Engineer: The target is an acyltransferase from Vibrio: MKNVSFGSEPHLIEIRDEVTISFNVSFITHDGATWVFRDLYPNVTKFSPILVKKRAFIGANSTILPGVSIGERSIVAAGSVVTRDIPDQEVWGGVPARKIMTFENYLDKLGLEAYE

The starting binder is a nanobody, numbered sequentially along its chain rather than by an antibody scheme: QVQLQESGGGLVQPGGSLTLSCAASGYTDSILSMGWFRQAPGKENEGVAAILIPFDVTTYADSVKGRFTISRDNAKDTVYLRMNSLKPEDTAIYYCASSEELTWRRRGFDYWGQGTQVTVSS

Modelled complex:
Amino acid sequence: MKNVSFGSEPHLIEIRDEVTISFNVSFITHDGATWVFRDLYPNVTKFSPILVKKRAFIGANSTILPGVSIGERSIVAAGSVVTRDIPDQEVWGGVPARKIMTFENYLDKLGLEAYE
Amino acid sequence: QVQLQESGGGLVQPGGSLTLSCAASGYTDSILSMGWFRQAPGKENEGVAAILIPFDVTTYADSVKGRFTISRDNAKDTVYLRMNSLKPEDTAIYYCASSEELTWRRRGFDYWGQGTQVTVSS
């Protein structure tokens, strides 16, 4: 999708089959805040891989932090900051992202409606 | 930004079959859902079938379950509605619609085709 940032370590990001990524999504593979400690701990910057599993959906304007895995058929709601692993078949959202519901419940709530 | 073109409508006898096609063009990378809606004379527009494209998950109105199948061709941005065991009450103008949201709700469909007539009559 448009305007997806893989940052400076794109080799640490694995995106599996049939993943959909909306626009303005950022993947962050290291914590820049450790820069303030470099005088004391020269190798303190941490790099952690990101894994996005099959058929996950990442909503627009979301940020995925280092070390996170996003489960199969899971949804990251638009505008989320994902700080923890998301299990398979769950909908997460917010800053920081938290579980909202299961994928099955999401489908149940949508419905197919004749009138609006 | 997205254009939808339906085809495949026509006159068919009760019990017959028909397949509708909907070709999407323009900015199709943004499409997350596609669906079929219909409107019979004197009736409200109603949902028939829809698909959430990222998940390949489908839904159907109760009145068409087991008779209609929605499918898509990933390579051509085309969805199909295969209609079997057609009944007179299936007579309607069928509209293709698309959405840039993960939704089956009618109000979430932003782009609509011109419609194609399906008539089921002896």

Where does it sit?

Analyst: Its CDR loops cover target loop residues T20, F57, R73 and I75, and a helical region including F103, Y106, L107 and L110. Its framework reaches target A114 and Y115. Every structure and outcome here is computed, with no experiment behind it. Each trial is compared with the baseline, the best design so far.

Engineer: The first trial makes P54D and R105N. Binder P54, in CDR2, rests against target T20 and F57, while binder R105, in CDR3, hydrogen-bonds to the backbone of target K109. How does this affect recognition?

Analyst: Predicted recognition suffers badly, and no reliable pose emerges. Aspartate puts a charge beside an aromatic ring and removes proline's rigidity, which may be costly, but the two effects can't be separated.

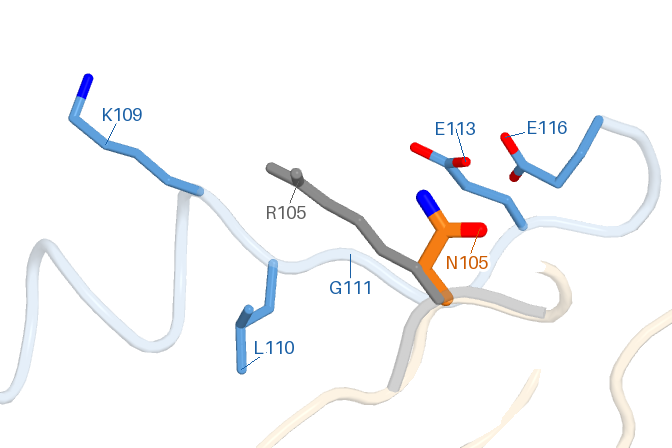
R105N, overlaid on the baseline pose near target K109 and E113, with the old side chain gray, the new one orange and target residues blue. Throughout, dashed lines are the polar contacts of just the one model drawn; the discussion ignores those that don't recur across predictions.

Engineer: Binder S30, in CDR1, has no lasting contact with the target. Would you keep S30Y or drop it?

Analyst: Either way; predicted binding hardly shifts, so the baseline stays. The tyrosine reaches target K2 and F23, but those contacts bring no evident gain.

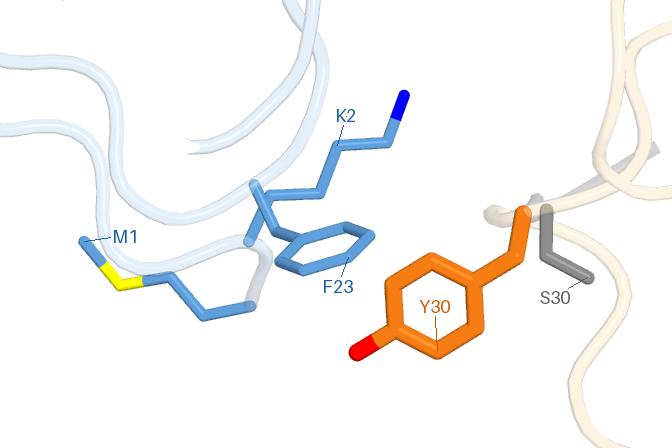
S30Y with target M1, K2 and F23.

Engineer: Binder L32, also in CDR1, lies against target F57. Is L32G stronger or weaker?

Analyst: Much weaker in the prediction, with no dependable placement. Glycine removes the side chain, probably leaving that hydrophobic ring partly uncovered.

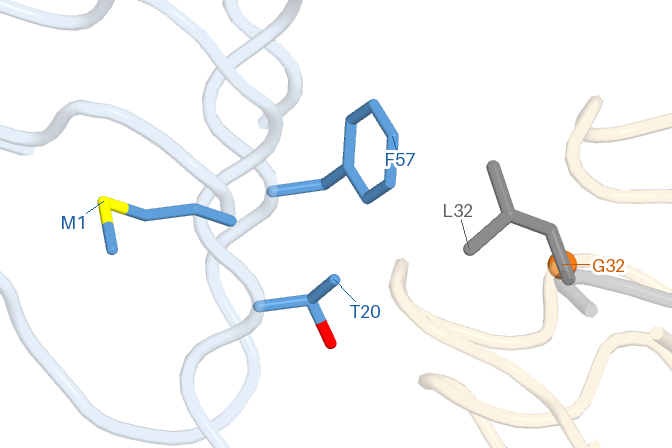
L32G with target M1, T20 and F57.

Engineer: If we make L32D, replacing the same leucine beside target F57, do we lose affinity?

Analyst: Yes, predicted affinity falls steeply and the pose is uncertain. Aspartate is close to leucine in size, so the position seems to need nonpolar character as well as volume.

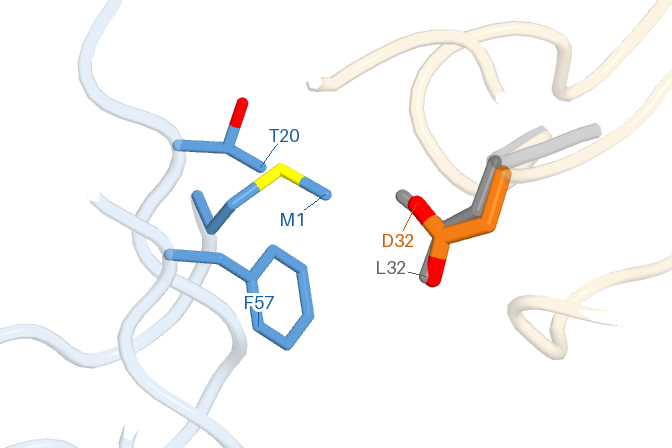
L32D, overlaid on the baseline pose near target T20 and F57.

Engineer: Next come D29K and L32W. Binder D29 has no regular partner, and L32 has target F57. How is the favourability of binding affected?

Analyst: It goes down in the model, without a trustworthy pose. Tryptophan may be too bulky for leucine's place, though the charge reversal at binder position 29 could also contribute.

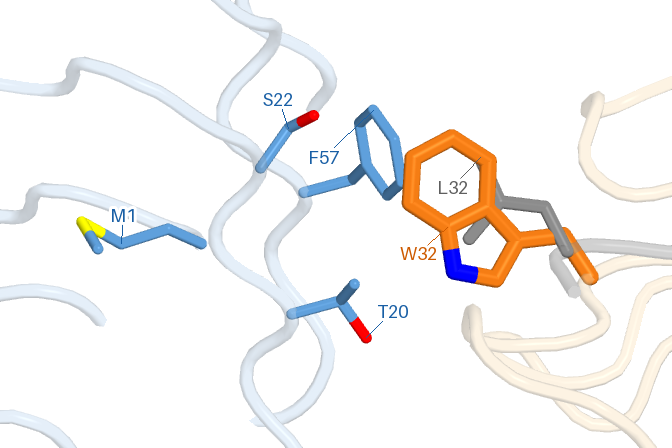
L32W with target T20, S22 and F57.

Engineer: What does S30D, at that unengaged CDR1 serine, do to recognition?

Analyst: Predicted recognition suffers, and the binder has no settled placement. There is no lost serine contact to explain it. Since tyrosine is tolerated, the negative charge may be the trouble.

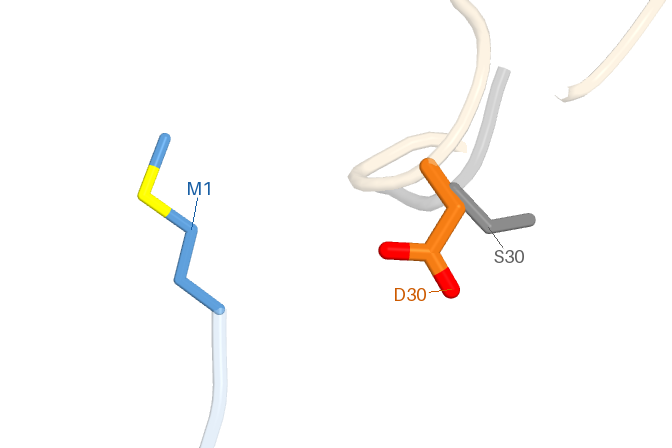
S30D with target M1.

Engineer: Take D29T with L52M. Binder D29 is still without a partner, while L52, in CDR2, grazes target L107 and L110. Keep or drop?

Analyst: Drop it; predicted binding suffers greatly, with no credible pose. Such faint contacts don't explain so large a loss. Either substitution might disturb the shape of its loop.

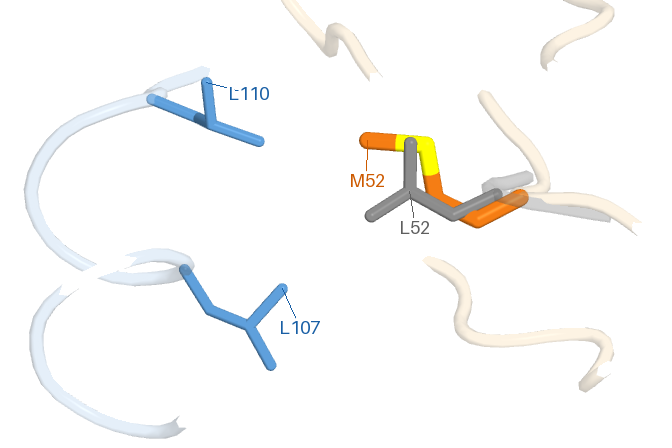
L52M, overlaid on the baseline pose near target L107 and L110.

Engineer: Now P54E and F55Q. Binder P54 meets target T20 and F57. Binder F55 nestles among target F57, R73, I75 and F103, with a backbone hydrogen bond involving R73. Stronger or weaker?

Analyst: Far weaker, as modelled, and the pose is unresolved. Both substitutions bring polar groups to a largely hydrophobic patch, which probably repays little of the cost of stripping away their water.

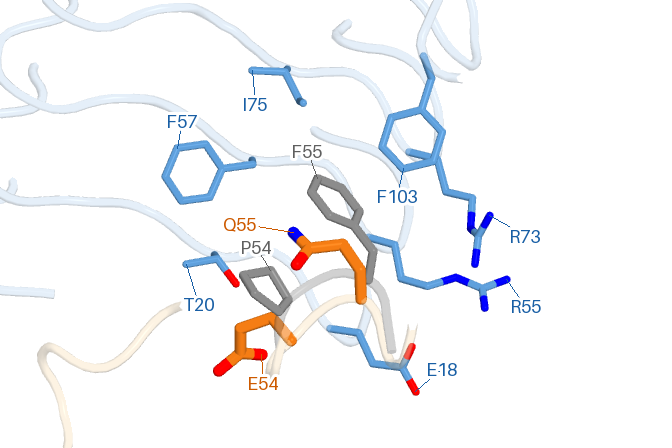
F55Q and P54E, overlaid on the baseline pose near target T20, F57, I75 and F103.

Engineer: Binder L52 skims target L107 and L110, and binder R107, in CDR3, leans on target E116. Do L52I and R107Y cost affinity?

Analyst: Yes, expected affinity falls sharply, with no convincing pose. Isoleucine branches closer to the backbone, and tyrosine removes a positive charge near a glutamate. Either could matter.

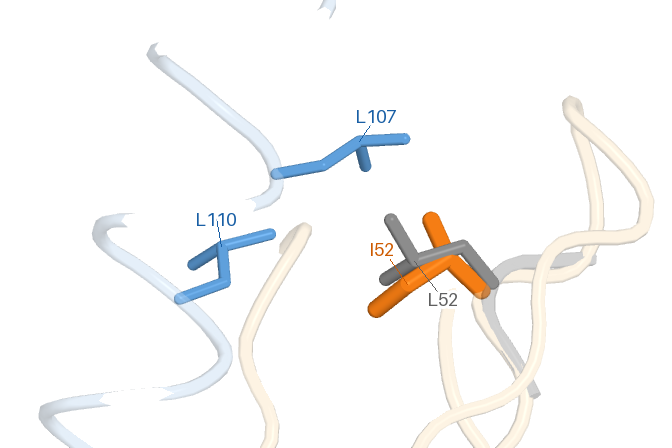
L52I with target L107 and L110.

Engineer: Another trial pairs L52F, beside those same target leucines, with L102Y. Binder L102, in CDR3, contacts target F57 and has a backbone hydrogen bond involving target Y106. How favourable is binding?

Analyst: Predicted favourability goes down a long way, and placement is unreliable. The rings may crowd spaces that suit leucine, though neither can be blamed alone.

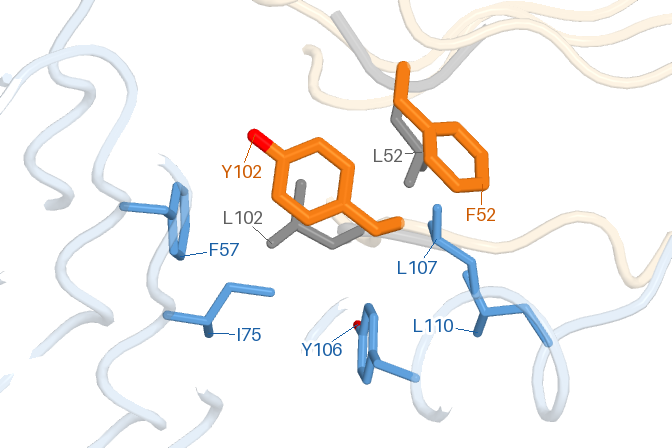
L102Y and L52F, overlaid on the baseline pose near target F57, Y106, L107 and L110.

Engineer: Binder V57, in CDR2, sits against target F103 and L107. Can you explain the effect of V57D on recognition?

Analyst: Recognition is predicted to suffer severely, with no firm pose. A carboxylate is probably a poor match for this nonpolar face of the target helix.

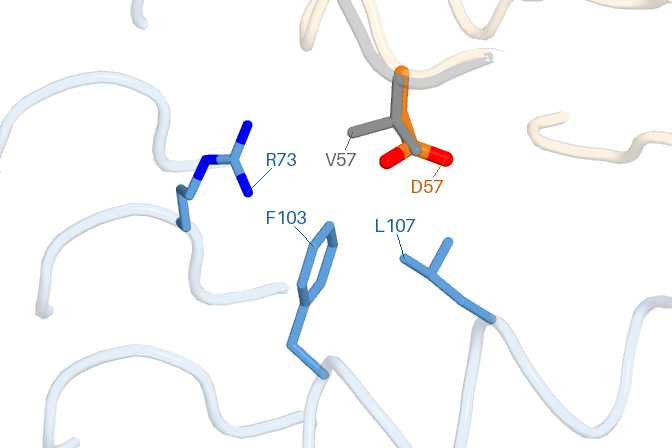
V57D, overlaid on the baseline pose near target R73, F103 and L107.

Engineer: Suppose we combine S30Y and F55W. Binder S30 is free, and F55 occupies the patch of target F57, R73, I75 and F103. Would you keep that?

Analyst: Keep it; predicted binding improves, and this becomes the baseline. Binder Y30 hydrogen-bonds to the backbone of target M1 and lies along K2. Binder W55 contacts target R55, F57, I75 and F103, and hydrogen-bonds to the backbone of target R55. The bonds involving target R73 and Y106 disappear.

Tryptophan offers a broad ring plus an NH donor, which plausibly suits a hydrophobic patch bordered by exposed backbone. S30Y alone changes little, which points toward F55W, but the two may cooperate.

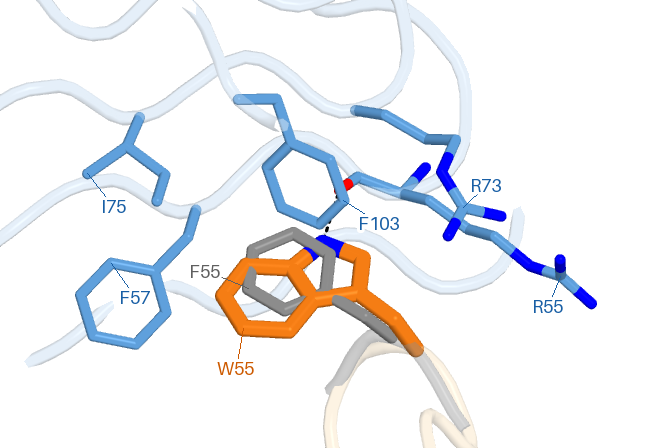
F55W with target R55, F57, I75 and F103.

Engineer: From there, try W55L and V57T. Binder W55 has the contacts you just described, and binder V57 touches target L107. Stronger or weaker?

Analyst: Predicted to be much weaker, with no clear pose. Leucine lacks the ring and its donor, while threonine puts a hydroxyl against a nonpolar neighbour. Both are plausible costs.

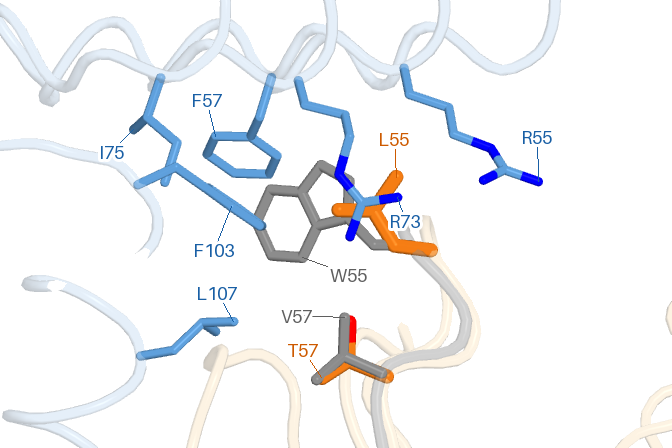
W55L and V57T, overlaid on the baseline pose near target R55, F57, F103 and L107.

Engineer: Binder P54 still rests on target T20 and F57, and binder R107 now only brushes target E116. Do we lose affinity with P54Q and R107N?

Analyst: Yes, computed affinity falls heavily. Binder Q54 hydrogen-bonds to target T20 and the backbone of target E18, R55 and A56, while N107 has no stable contact. The pose also shifts, so the new bonds may come at the expense of the overall fit.

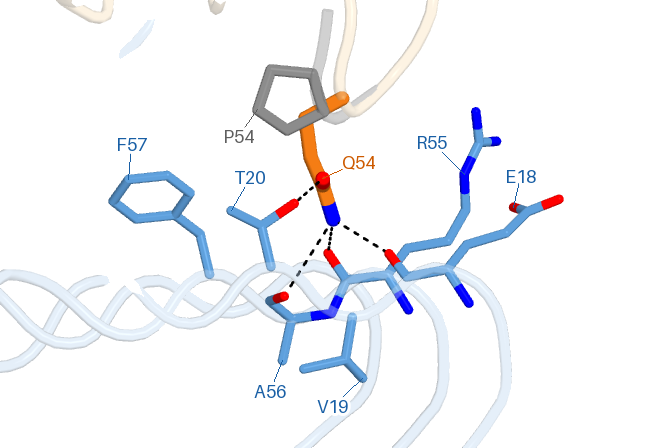
P54Q with target E18, T20, R55 and A56.

Engineer: In this baseline, binder D29 lightly touches target K2, and binder R106 lightly touches target E116. How do D29L and R106Q affect favourability?

Analyst: It is essentially unaffected in the prediction, and the baseline stands. Binder L29 settles against target K2, while Q106 has no consistent partner. These contacts may be unimportant, or their effects may cancel.

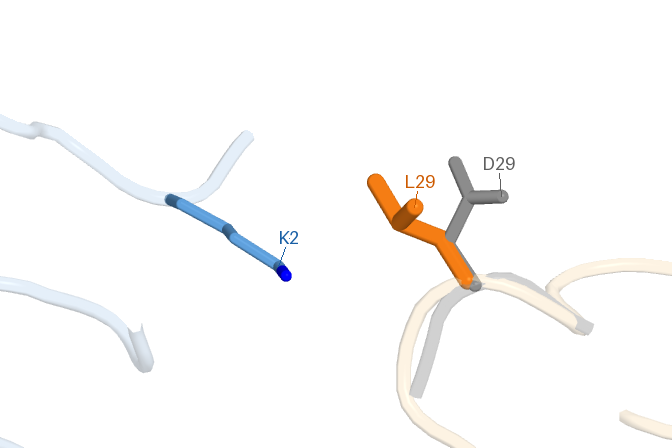
D29L with target K2.

Engineer: Binder R105 now lies against target E113. What does R105S do to recognition?

Analyst: Predicted recognition improves, so S105 joins the baseline. The serine only skims target E113 through E116, but binder L52 gains firmer contact with target L110, and binder W104 with target A114. Removing a long side chain may let its neighbours settle closer. It also hints that P54D is the larger problem in the first trial, although asparagine need not behave like serine.

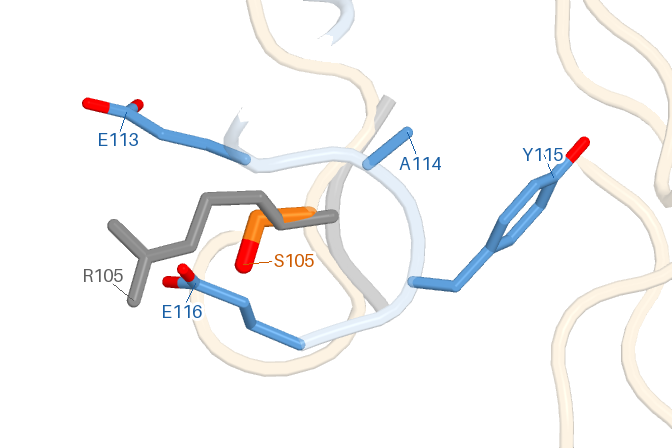
R105S with target E113, A114, Y115 and E116.

Engineer: Consider T59L and W104F. Binder T59 has a backbone hydrogen bond involving target Y115. Binder W104 covers target L110, G111 and A114, and bonds backbone to backbone with Y115. Keep or drop?

Analyst: Keep it; modelled binding improves, and both substitutions enter the baseline. Binder F104 rests on target L110, and L59 just reaches target G111 and A114. Those bonds to target Y115 vanish, as does another from binder A61. The contacts don't explain the gain, and neither substitution can take sole credit.

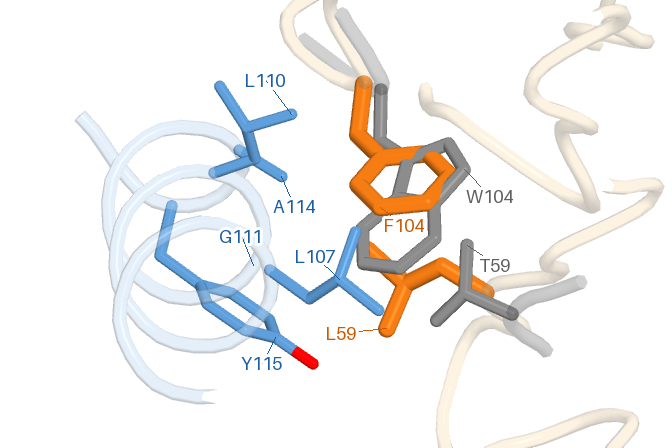
W104F and T59L with target L110, G111, A114 and Y115.

Engineer: Binder V57 contacts target L107, and binder R107 grazes target E116. With V57M and R107E, is binding stronger or weaker?

Analyst: Much weaker, by prediction. Binder M57 reaches target F103 as well as L107, and E107 has no persistent contact. The glutamate may be repelled by the target's acidic tail, or methionine may fit less well despite its reach.

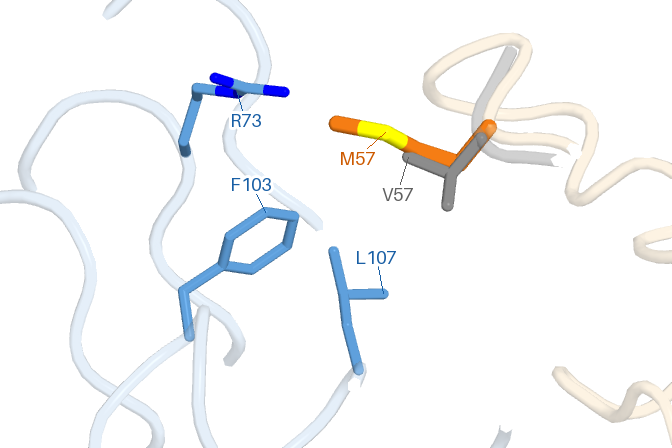
V57M with target R73, F103 and L107.

Engineer: Binder V57 meets target L107, and binder L102 lies against target F57 and Y106. If we make V57D and L102N, do we lose affinity?

Analyst: Yes, predicted affinity falls drastically, leaving the pose in doubt. Both put polar groups against hydrophobic surfaces. V57D alone is already damaging in the earlier baseline, so this says little about L102N.

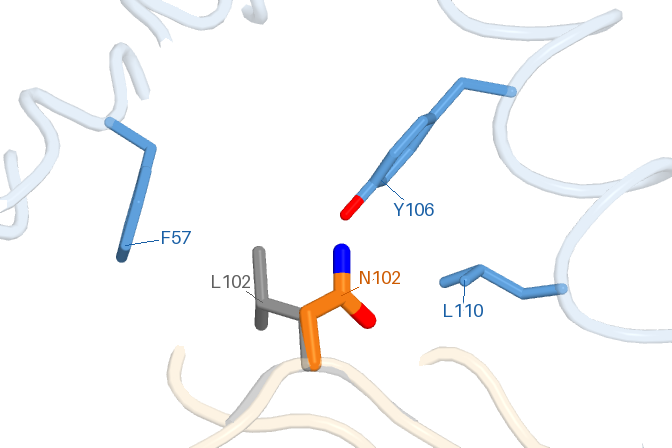
L102N, overlaid on the baseline pose near target F57, Y106 and L110.

Engineer: Which design is best overall?

Analyst: The one carrying S30Y, F55W, T59L, W104F and R105S. It is predicted to bind far better than the start, with a confidently modelled interface: QVQLQESGGGLVQPGGSLTLSCAASGYTDYILSMGWFRQAPGKENEGVAAILIPWDVTLYADSVKGRFTISRDNAKDTVYLRMNSLKPEDTAIYYCASSEELTFSRRGFDYWGQGTQVTVSS

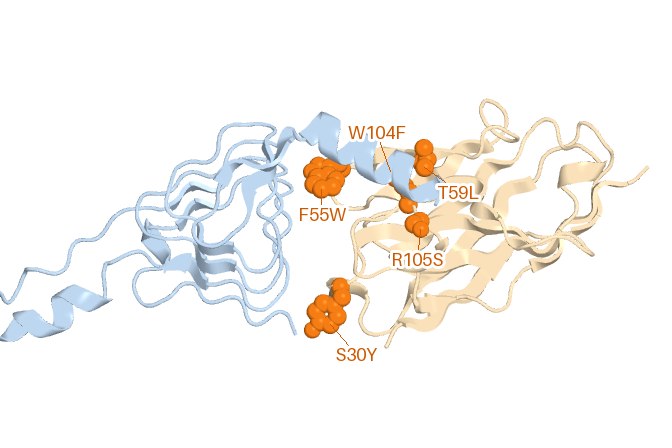
The final complex, with the target pale blue, the binder pale orange and the side chains that differ from the start as orange spheres.

Engineer: What does this target want from a binder?

Analyst: The predictions favor nonpolar cover around target F57, supplied by binder L32, P54, W55 and L102. A medium aliphatic side chain suits binder position 32, and a large aromatic suits 55, where tryptophan also bonds to the target's backbone. Along the helix, they favor compact, hydrophobic V57 against target L107, F104 against target L110 in company with L59, and a small serine at binder position 105. Binder Y30 adds an edge contact with target M1 and K2.

They argue against glycine at binder position 32 and aspartate at 30, 32 or 57. Binder L52, P54, L102 and R107 are safest left alone, though that evidence comes only from paired substitutions. Extra hydrogen bonds are not worth chasing if they displace the hydrophobic fit.